The target is an Immunity protein 63 domain-containing protein from Thalassospira.

Target sequence: MGTSIKEIQLLVFQLGDKIDAPHNSTRIFDSSPQNGKPHLEIKGEEFHYICEERGLVICKNKTNNIDELLYWIFQDISFEMALDYEYKNRIKNQDSRIILFSKQLEILQKISEKWKLKRQHEINEILKFNPFK

Starting nanobody, numbered sequentially rather than by an antibody scheme: QVQLQESGGGLVQAGGSLRLSCAVSGSTFIIYLMGWYRQAPGKQREFVASIRRDGGTVYRDSVKGRFTISRDNAKNTVYLQMNSLKPEDTAVYYCNARASKSWSLVGAEDYWGQGTQVTVSS

This is the structural model for those sequences.
């Protein structure tokens, strides 16, 4: 028995409540809203997580692992929450990514230590090539 | 790169209204967040308002109820409707965008306009 979009939506609502995510941010789209927000297509046992804007596919990821799919979903949600936070709490003469990354990790920590660590590794790779300024 | 051009500033009497516009141009990006900051002479730049891809908004407390941010995705333009203007709203207003070329990088860069002057006389 495969996982349905409805079942994924319920999980995303439950996890979103733990981080006080805006309700609209936790909506799972089953077709592209054409604004860069991803949508989900399920093909057999495979999840396809696709973002499109202005008629172009900007990113496409696929997995048969629901934990990996949920990571992508909450990485996107937590990133948006951290952007809102950083935008309101900006510190003069400081790289905006300092607050952005720190806040995203704080949010992810509330729902999954594994996801927080995975994101920390991704951030470390970003910083290797684009250090804080 | 993303380029931002503000317009709509000017001189207005207290209690009046202005509408600022910020046109976005450049290569294909995911624009996560757009908004406005302002800076009065001798003061630090401060947040005014922001709008997300899904239309969700955040406002500085002192402008809530007076300012409205909106976004026209078809025109790649963000607006700030400023009503009931007060002398303390006098500042240079800057448009900002947080955008990324790739979802998988999730490193949003800041892009700034050059600013537009708003002056509110008493």
């Amino acid at each position: 028995m495969g996982t349905s979009i409805k079942e994924i939506q319920l999980l995303v609502f439950q996890l979103g409540d733990k981080i006080d995510a805006p309700h609209n941010s936790t909506r799972i789209f089953d077709s592209s809203p054409q604004n860069g927000k991803p949508h989900l297509e399920i093909k057999g046992e495979e999840f396809h997580y696709i973002c499109e804007e202005r008629g172009l596919v900007i990113c496409k990821n696929k997995t048969n692992n629901i934990d990996e799919l949920l990571y992508w979903i909450f990485q996107d949600i937590s990133f948006e929450m951290a952007l809102d936070y950083e935008y309101k709490n900006r510190i003069k003469n400081q790289d905006s990514r300092i607050i952005l990354f720190s806040k995203q990790l704080e949010i992810l920590q509330k729902i999954s230590e594994k996801w927080k660590l995975k994101r920390q590794h991704e951030i470390n790779e970003i910083l290797k090539f684009n250090p804080f300024k | 790169q993303v380029q931002l051009q503000e317009s709509g500033g000017g001189l207005v009497q207290a209690g009046g209204s202005l509408r600022l516009s910020c046109a976005v141009s450049g290569s294909t990006f995911i624009i996560y967040l757009m908004g406005w900051y302002r800076q009065a002479p001798g003061k630090q730049r401060e947040f005014v308002a922001s709008i997300r891809r899904d239309g969700g908004t955040v406002y500085r407390d002192s402008v809530k109820g007076r300012f409205t941010i909106s976004r026209d995705n078809a025109k790649n333009t963000v607006y700030l409707q400023m009503n009931s203007l007060k002398p303390e709203d006098t500042a240079v207003y800057y448009c900002n965008a947080r955008a990324s070329k790739s979802w998988s990088l999730v490193g949003a860069e800041d892009y700034w306009g050059q600013g537009t002057q708003v002056t509110v006389s008493s």

Every structure and binding outcome below is a computed prediction, not a measurement.

## Mutant 1: Two aromatics in CDR1

Tyr32Phe+Leu33Tyr changes neighboring binder residues. Tyr32 rests on the target's Phe79 and Leu83, and Leu33 on its Leu83 and Tyr87, all helical residues.

This mutant is predicted to be affinity-lowering, so the starting nanobody remains the current lead. No reliable pose emerges. Tyrosine may be too bulky at 33, but either mutation could be responsible.

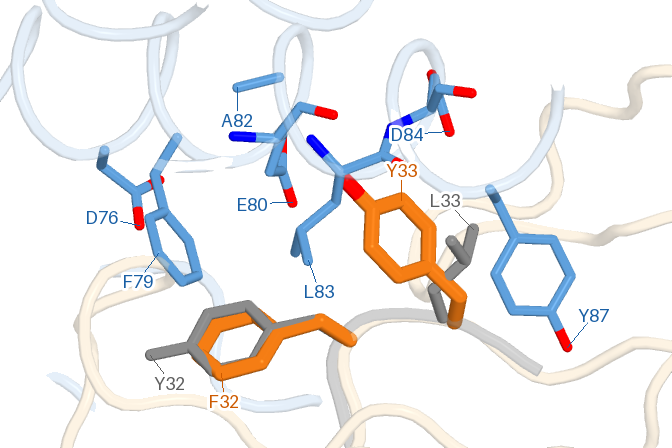
Tyr32Phe+Leu33Tyr is overlaid on the earlier pose near target Phe79, Leu83 and Tyr87, with old side chains gray, new ones orange and target residues blue. Dashes in these pictures mark polar contacts in a single prediction; some don't hold up in repeat predictions, and the text doesn't count them.

## Mutant 2: A pair of tryptophans

Ile30Trp+Leu33Trp enlarges two CDR1 side chains. Ile30 touches Ile58 on a target strand, while Leu33 lies against target Leu83 and Tyr87.

Modelled against the target, the pair gives a large loss in affinity and no dependable placement. Crowding at 33 is again plausible, though position 30 may contribute.

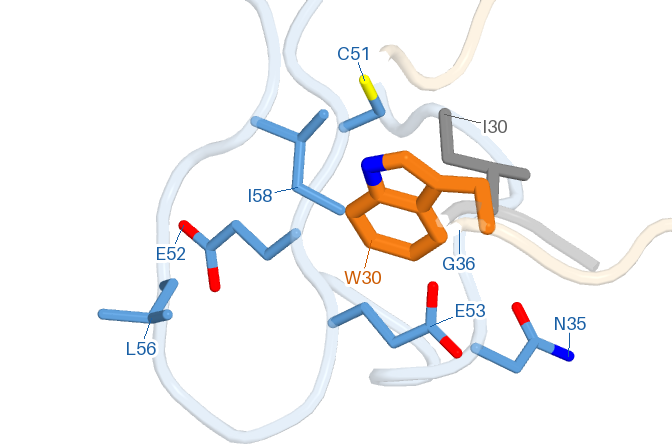
Ile30Trp is overlaid on the earlier pose near target Glu53, Leu56 and Ile58.

## Mutant 3: The base of CDR3

Asn96Thr replaces a residue that lies against target Tyr87 and hydrogen-bonds to it through both backbone and side chain.

Introduced into this binder, it is a neutral change for predicted binding and is not kept. Thr96 retains only side-chain hydrogen bonding to Tyr87, which suggests that a small polar group is enough here.

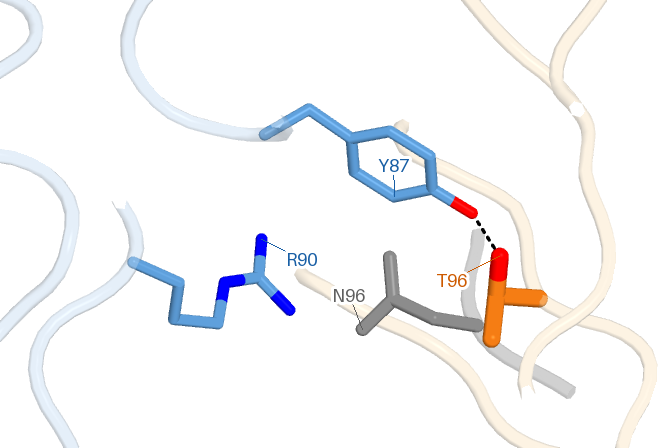
Asn96Thr is shown with target Tyr87 and Arg90.

## Mutant 4: Across CDR1 and CDR3

Next is Ile31Lys+Tyr32Met+Val106His+Asp110Gly. Ile31 grazes target Glu53, and Tyr32 covers target Phe79 and Leu83. Val106 meets target Gln75 and Phe79, its backbone hydrogen-bonding to Arg119. Asp110 forms a salt bridge with target Arg90 and a hydrogen bond with Ser96.

I'd call this a big loser for predicted binding. It has no trustworthy pose. Removing the salt bridge is one suspect among several.

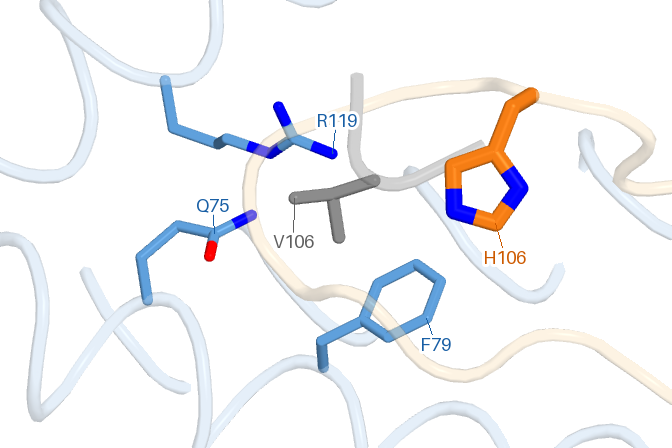
Val106His is overlaid on the earlier pose near target Gln75, Phe79 and Arg119.

## Mutant 5: Positions 50 and 105

Ser50Thr+Leu105Phe adds bulk in CDR2 and CDR3. Ser50 sits against target Tyr87, while Leu105 only brushes target Arg119 and Ile126.

The prediction marks this mutant as strongly affinity-lowering, and the complex is too uncertain to read. Threonine's extra methyl might crowd Tyr87, or the new ring might displace CDR3.

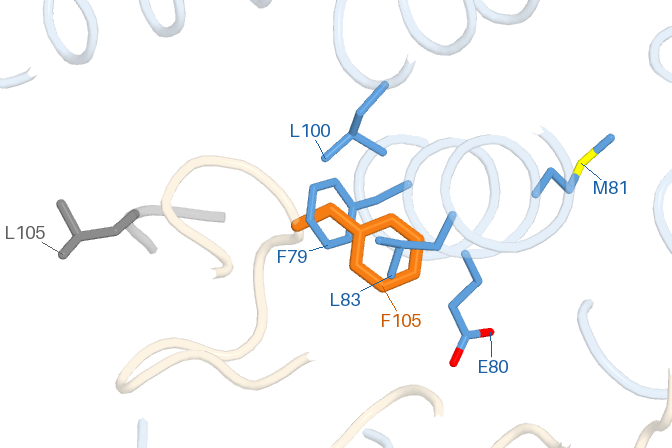
Leu105Phe is overlaid on the earlier pose near target Phe79, Leu83 and Leu100.

## Mutant 6: A charge reversal

Asp110Arg flips the charge of the CDR3 residue that pairs with target Arg90 and hydrogen-bonds to Ser96.

Against the target, the computed result is a large loss in affinity, with no convincing pose. Here the cause is a single mutation. It probably trades attraction to Arg90 for repulsion, and adds a much longer side chain.

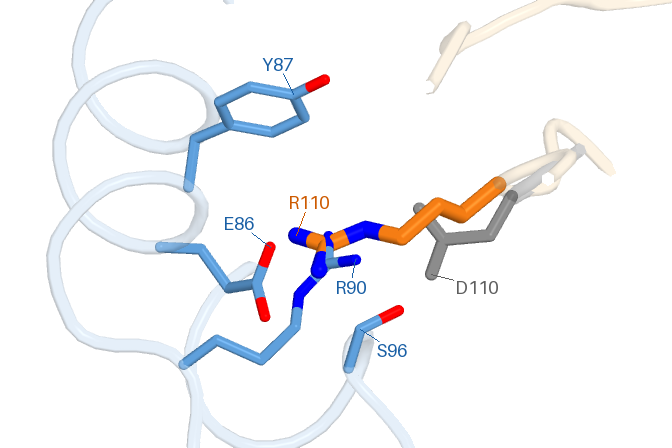
Asp110Arg is overlaid on the earlier pose near target Glu86, Arg90 and Ser96.

## Mutant 7: Rings at 35 and 98

Gly35Phe+Arg98Trp alters two neighbors of target Tyr87. Gly35 hydrogen-bonds to it through the backbone. Arg98 lies along target Leu83 and Tyr87 and forms a salt bridge with Glu86, though it is also near the like-charged Arg90.

In this binder, the pair is a major setback for predicted binding. The placement is unresolved, but I suspect the rings take up room that Tyr87 needs. Tryptophan also cannot keep the salt bridge.

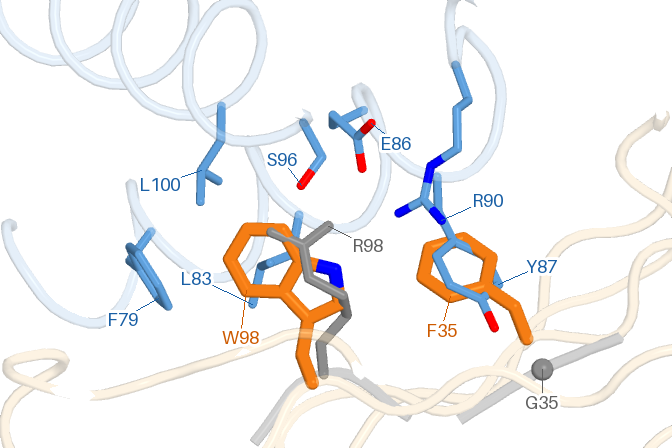
Gly35Phe+Arg98Trp is overlaid on the earlier pose near target Leu83, Glu86, Tyr87 and Arg90.

## Mutant 8: Charges in every CDR

Tyr32Arg+Arg52Phe+Arg98Phe+Leu105Asp redistributes charge. Arg52 and Arg98 pair with target Asp84 and Glu86, respectively. Tyr32 contacts target Phe79 and Leu83, and Leu105 skims target Arg119 and Ile126.

I'd call it a loser for binding, as modelled. With no firm pose, I can only infer a cost from removing salt bridges and putting charge beside hydrophobic residues.

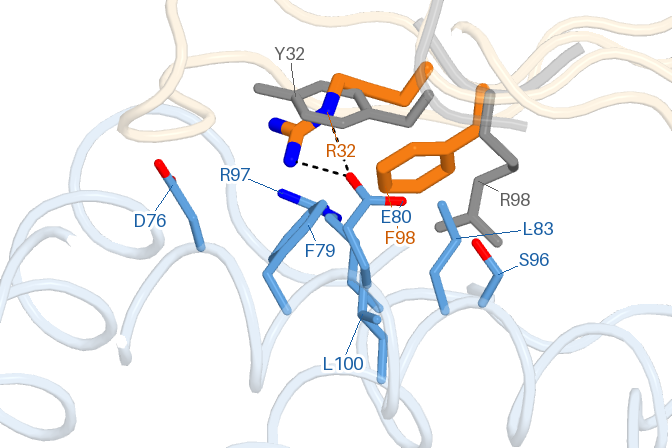
Tyr32Arg+Arg98Phe is shown with target Phe79, Glu80, Leu83 and Leu100.

## Mutant 9: Proline in CDR3

Val106Pro changes the residue that touches target Gln75 and Phe79 and hydrogen-bonds through its backbone to Arg119.

This mutant is predicted to be affinity-enhancing and becomes the current lead. Pro106 gives up Gln75 but keeps Phe79 and Arg119, and binder Leu105 now settles against target Glu122 and Ile126. Proline restricts the backbone, so it may favor a loop shape that brings its neighbor into contact.

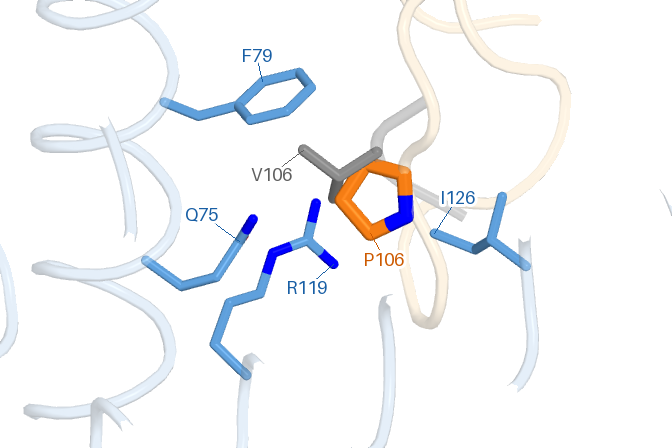
Val106Pro is shown with target Gln75, Phe79, Arg119 and Ile126.

## Mutant 10: Positions 104 and 110

Ser104Thr+Asp110His changes a serine that just reaches target Glu122 and the aspartate that holds target Arg90 and Ser96.

Modelled against the target, it shows a large loss in affinity from the current lead, and no credible pose. Histidine cannot supply a negative charge, a likely cause given Asp110Arg, although Thr104 is not tested alone.

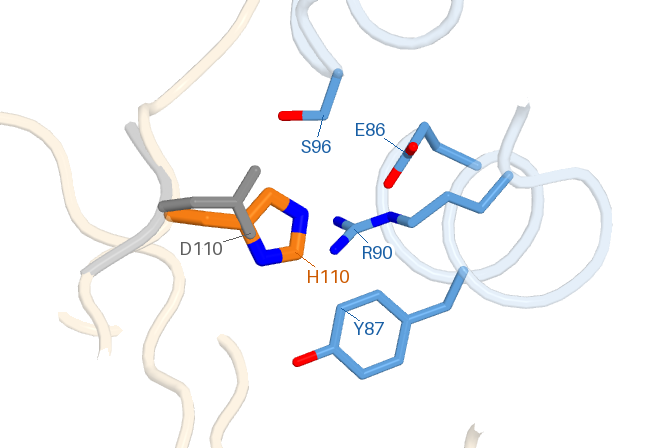
Asp110His is overlaid on the earlier pose near target Tyr87, Arg90 and Ser96.

## Mutant 11: Three hydrophobics and an acid

Now take Phe29Ile+Leu33Ile+Asn96Glu+Leu105Ala. Phe29 grazes target Ile58, Leu33 meets target Leu83 and Tyr87, and Asn96 hydrogen-bonds to that same tyrosine. Leu105 lies against target Glu122, Glu125 and Ile126.

Introduced into the current lead, the set is a severe setback for predicted binding. Its contacts cannot be assigned reliably. Glutamate may fit poorly beside Tyr87, and alanine probably sacrifices packing at 105.

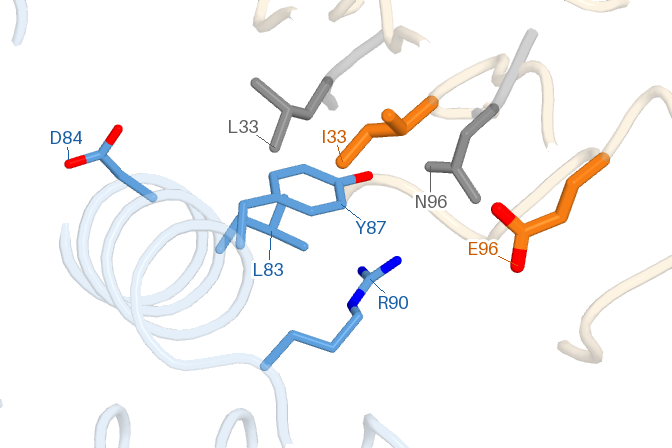
Leu33Ile+Asn96Glu is shown with target Leu83, Asp84, Tyr87 and Arg90.

## Mutant 12: An isomer at 33

Leu33Ile alone moves the branch point of the side chain resting on target Leu83 and Tyr87.

I'd call it a loser for predicted binding on this Pro106 background. Ile33 keeps Tyr87 but leaves Leu83, and the pose shifts. Binder Gln44 loses target Lys92, and binder Arg53 loses its backbone hydrogen bond to target Asn35. Branching nearer the backbone may change how the nanobody seats.

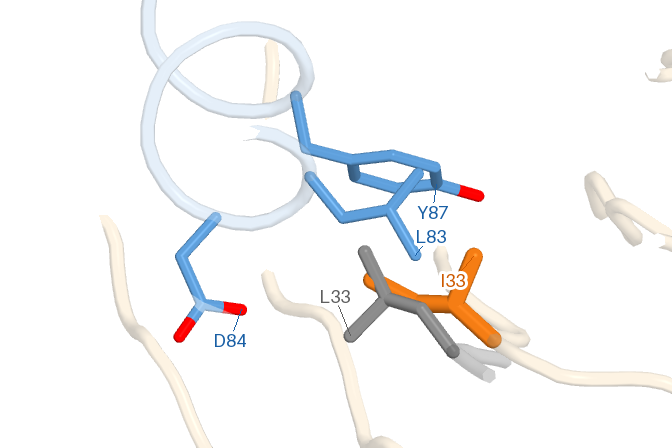
Leu33Ile is shown with target Leu83, Asp84 and Tyr87.

## Mutant 13: Polar residues and a glycine

Tyr32Asn+Gly35Glu+Pro106Gly+Asp110Ser spans CDR1 and CDR3. Tyr32 and Pro106 both touch target Phe79, Gly35 only brushes target Tyr87 in the current lead, and Asp110 holds target Arg90 and Ser96.

The prediction classes this mutant as affinity-lowering. In a shifted pose, Glu35 takes over the Arg90 salt bridge and Ser110 meets target Arg97 and Asn130. Asn32 has no stable partner, Gly106 hardly reaches the target, and binder Leu33, Tyr37 and Ser50 all lose their packing against Tyr87. The new contacts apparently cannot repay those losses.

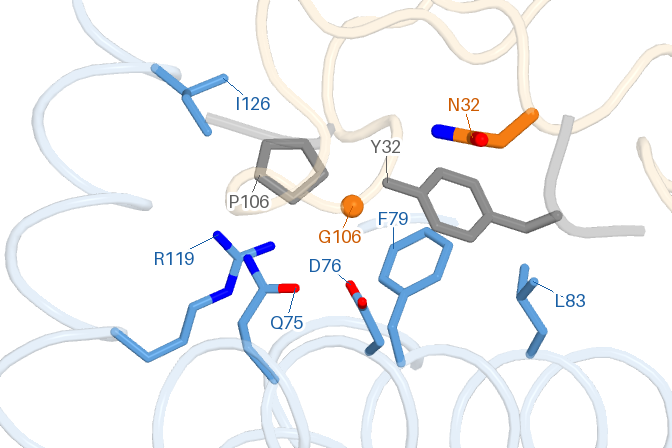
Tyr32Asn+Pro106Gly is shown with target Gln75, Phe79, Leu83 and Arg119.

## Mutant 14: Positions 33 and 106

Leu33Ile+Pro106Val replaces the leucine on target Leu83 and Tyr87, and restores valine where proline contacts target Phe79 and Arg119.

Against the target, the computed result is a gain in affinity. This becomes the current lead, differing from the start only by Leu33Ile. Ile33 now reaches both Leu83 and Tyr87, so its fit seems to depend on residue 106. Yet Val106 has no lasting contact, binder Arg98 loses target Glu86 and Tyr87, and binder Leu105 loses target Glu122. The contacts don't explain the gain.

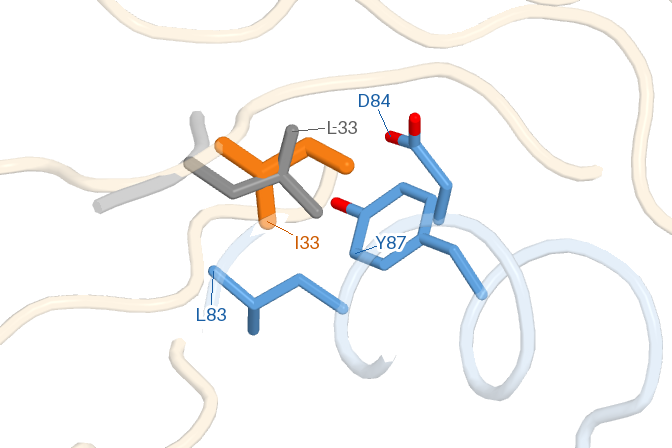
Leu33Ile is shown beside target Leu83, Asp84 and Tyr87.

## Mutant 15: Positions 28, 32, 103 and 107

In Thr28Asp+Tyr32Leu+Trp103Lys+Gly107Tyr, only Tyr32 starts with close contacts, on target Phe79 and Leu83. Thr28 skims target Arg54, Gly107 skims target Ile126, and Trp103 has no consistent partner in the current lead.

Introduced into this binder, the set is an improvement for predicted binding and is kept. The pose shifts. Leu32 retains Phe79, Lys103 lies on target Ile58, Tyr107 meets target Ile126 and Asn130, and Asp28 finds no stable partner. Binder Val106 also gains Ile126, while binder Arg53 loses polar links to target Asn35, Gly36 and Glu80. Added CDR3 packing may outweigh that loss, but no single mutation can take the credit.

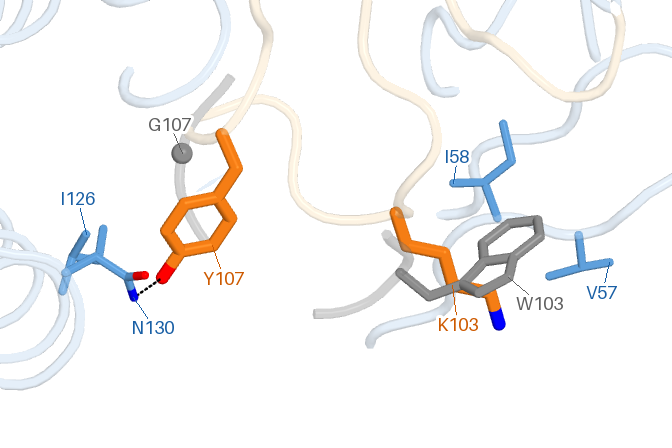
Trp103Lys+Gly107Tyr is shown with target Val57, Ile58, Ile126 and Asn130.

## What this target wants

The best design overall carries Thr28Asp+Tyr32Leu+Leu33Ile+Trp103Lys+Gly107Tyr. It is predicted to bind far better than the start, with a confidently modelled interface.

Final sequence: QVQLQESGGGLVQAGGSLRLSCAVSGSDFIILIMGWYRQAPGKQREFVASIRRDGGTVYRDSVKGRFTISRDNAKNTVYLQMNSLKPEDTAVYYCNARASKSKSLVYAEDYWGQGTQVTVSS

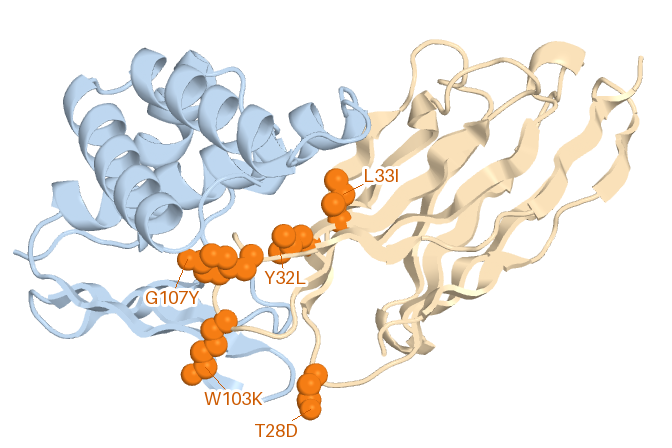
The final complex shows the target in pale blue, the binder in pale orange and side chains that differ from the start as orange spheres.

The predictions favor a close fit around target Tyr87, built from binder Ile33, Gly35, Ser50 and Asn96 plus the framework aromatics Tyr37 and Phe47. That suggests a branched aliphatic at 33, small residues at 35 and 50, and a compact hydrogen-bonding residue at 96.

Around that core, they favor aspartate at binder 110 facing target Arg90, arginine at 52 facing target Asp84, and a hydrophobic side chain at 32 on target Phe79. CDR3 packing against target Ile58 and Ile126 also looks useful, though the final contacts there come from combined mutations.

The predictions argue against replacing Asp110 and, less directly, against aromatics at binder 33, 35 or 98 and glutamate beside target Tyr87. Judge binder positions 33 and 106 together, since isoleucine at 33 is favored with valine at 106 but disfavored with proline.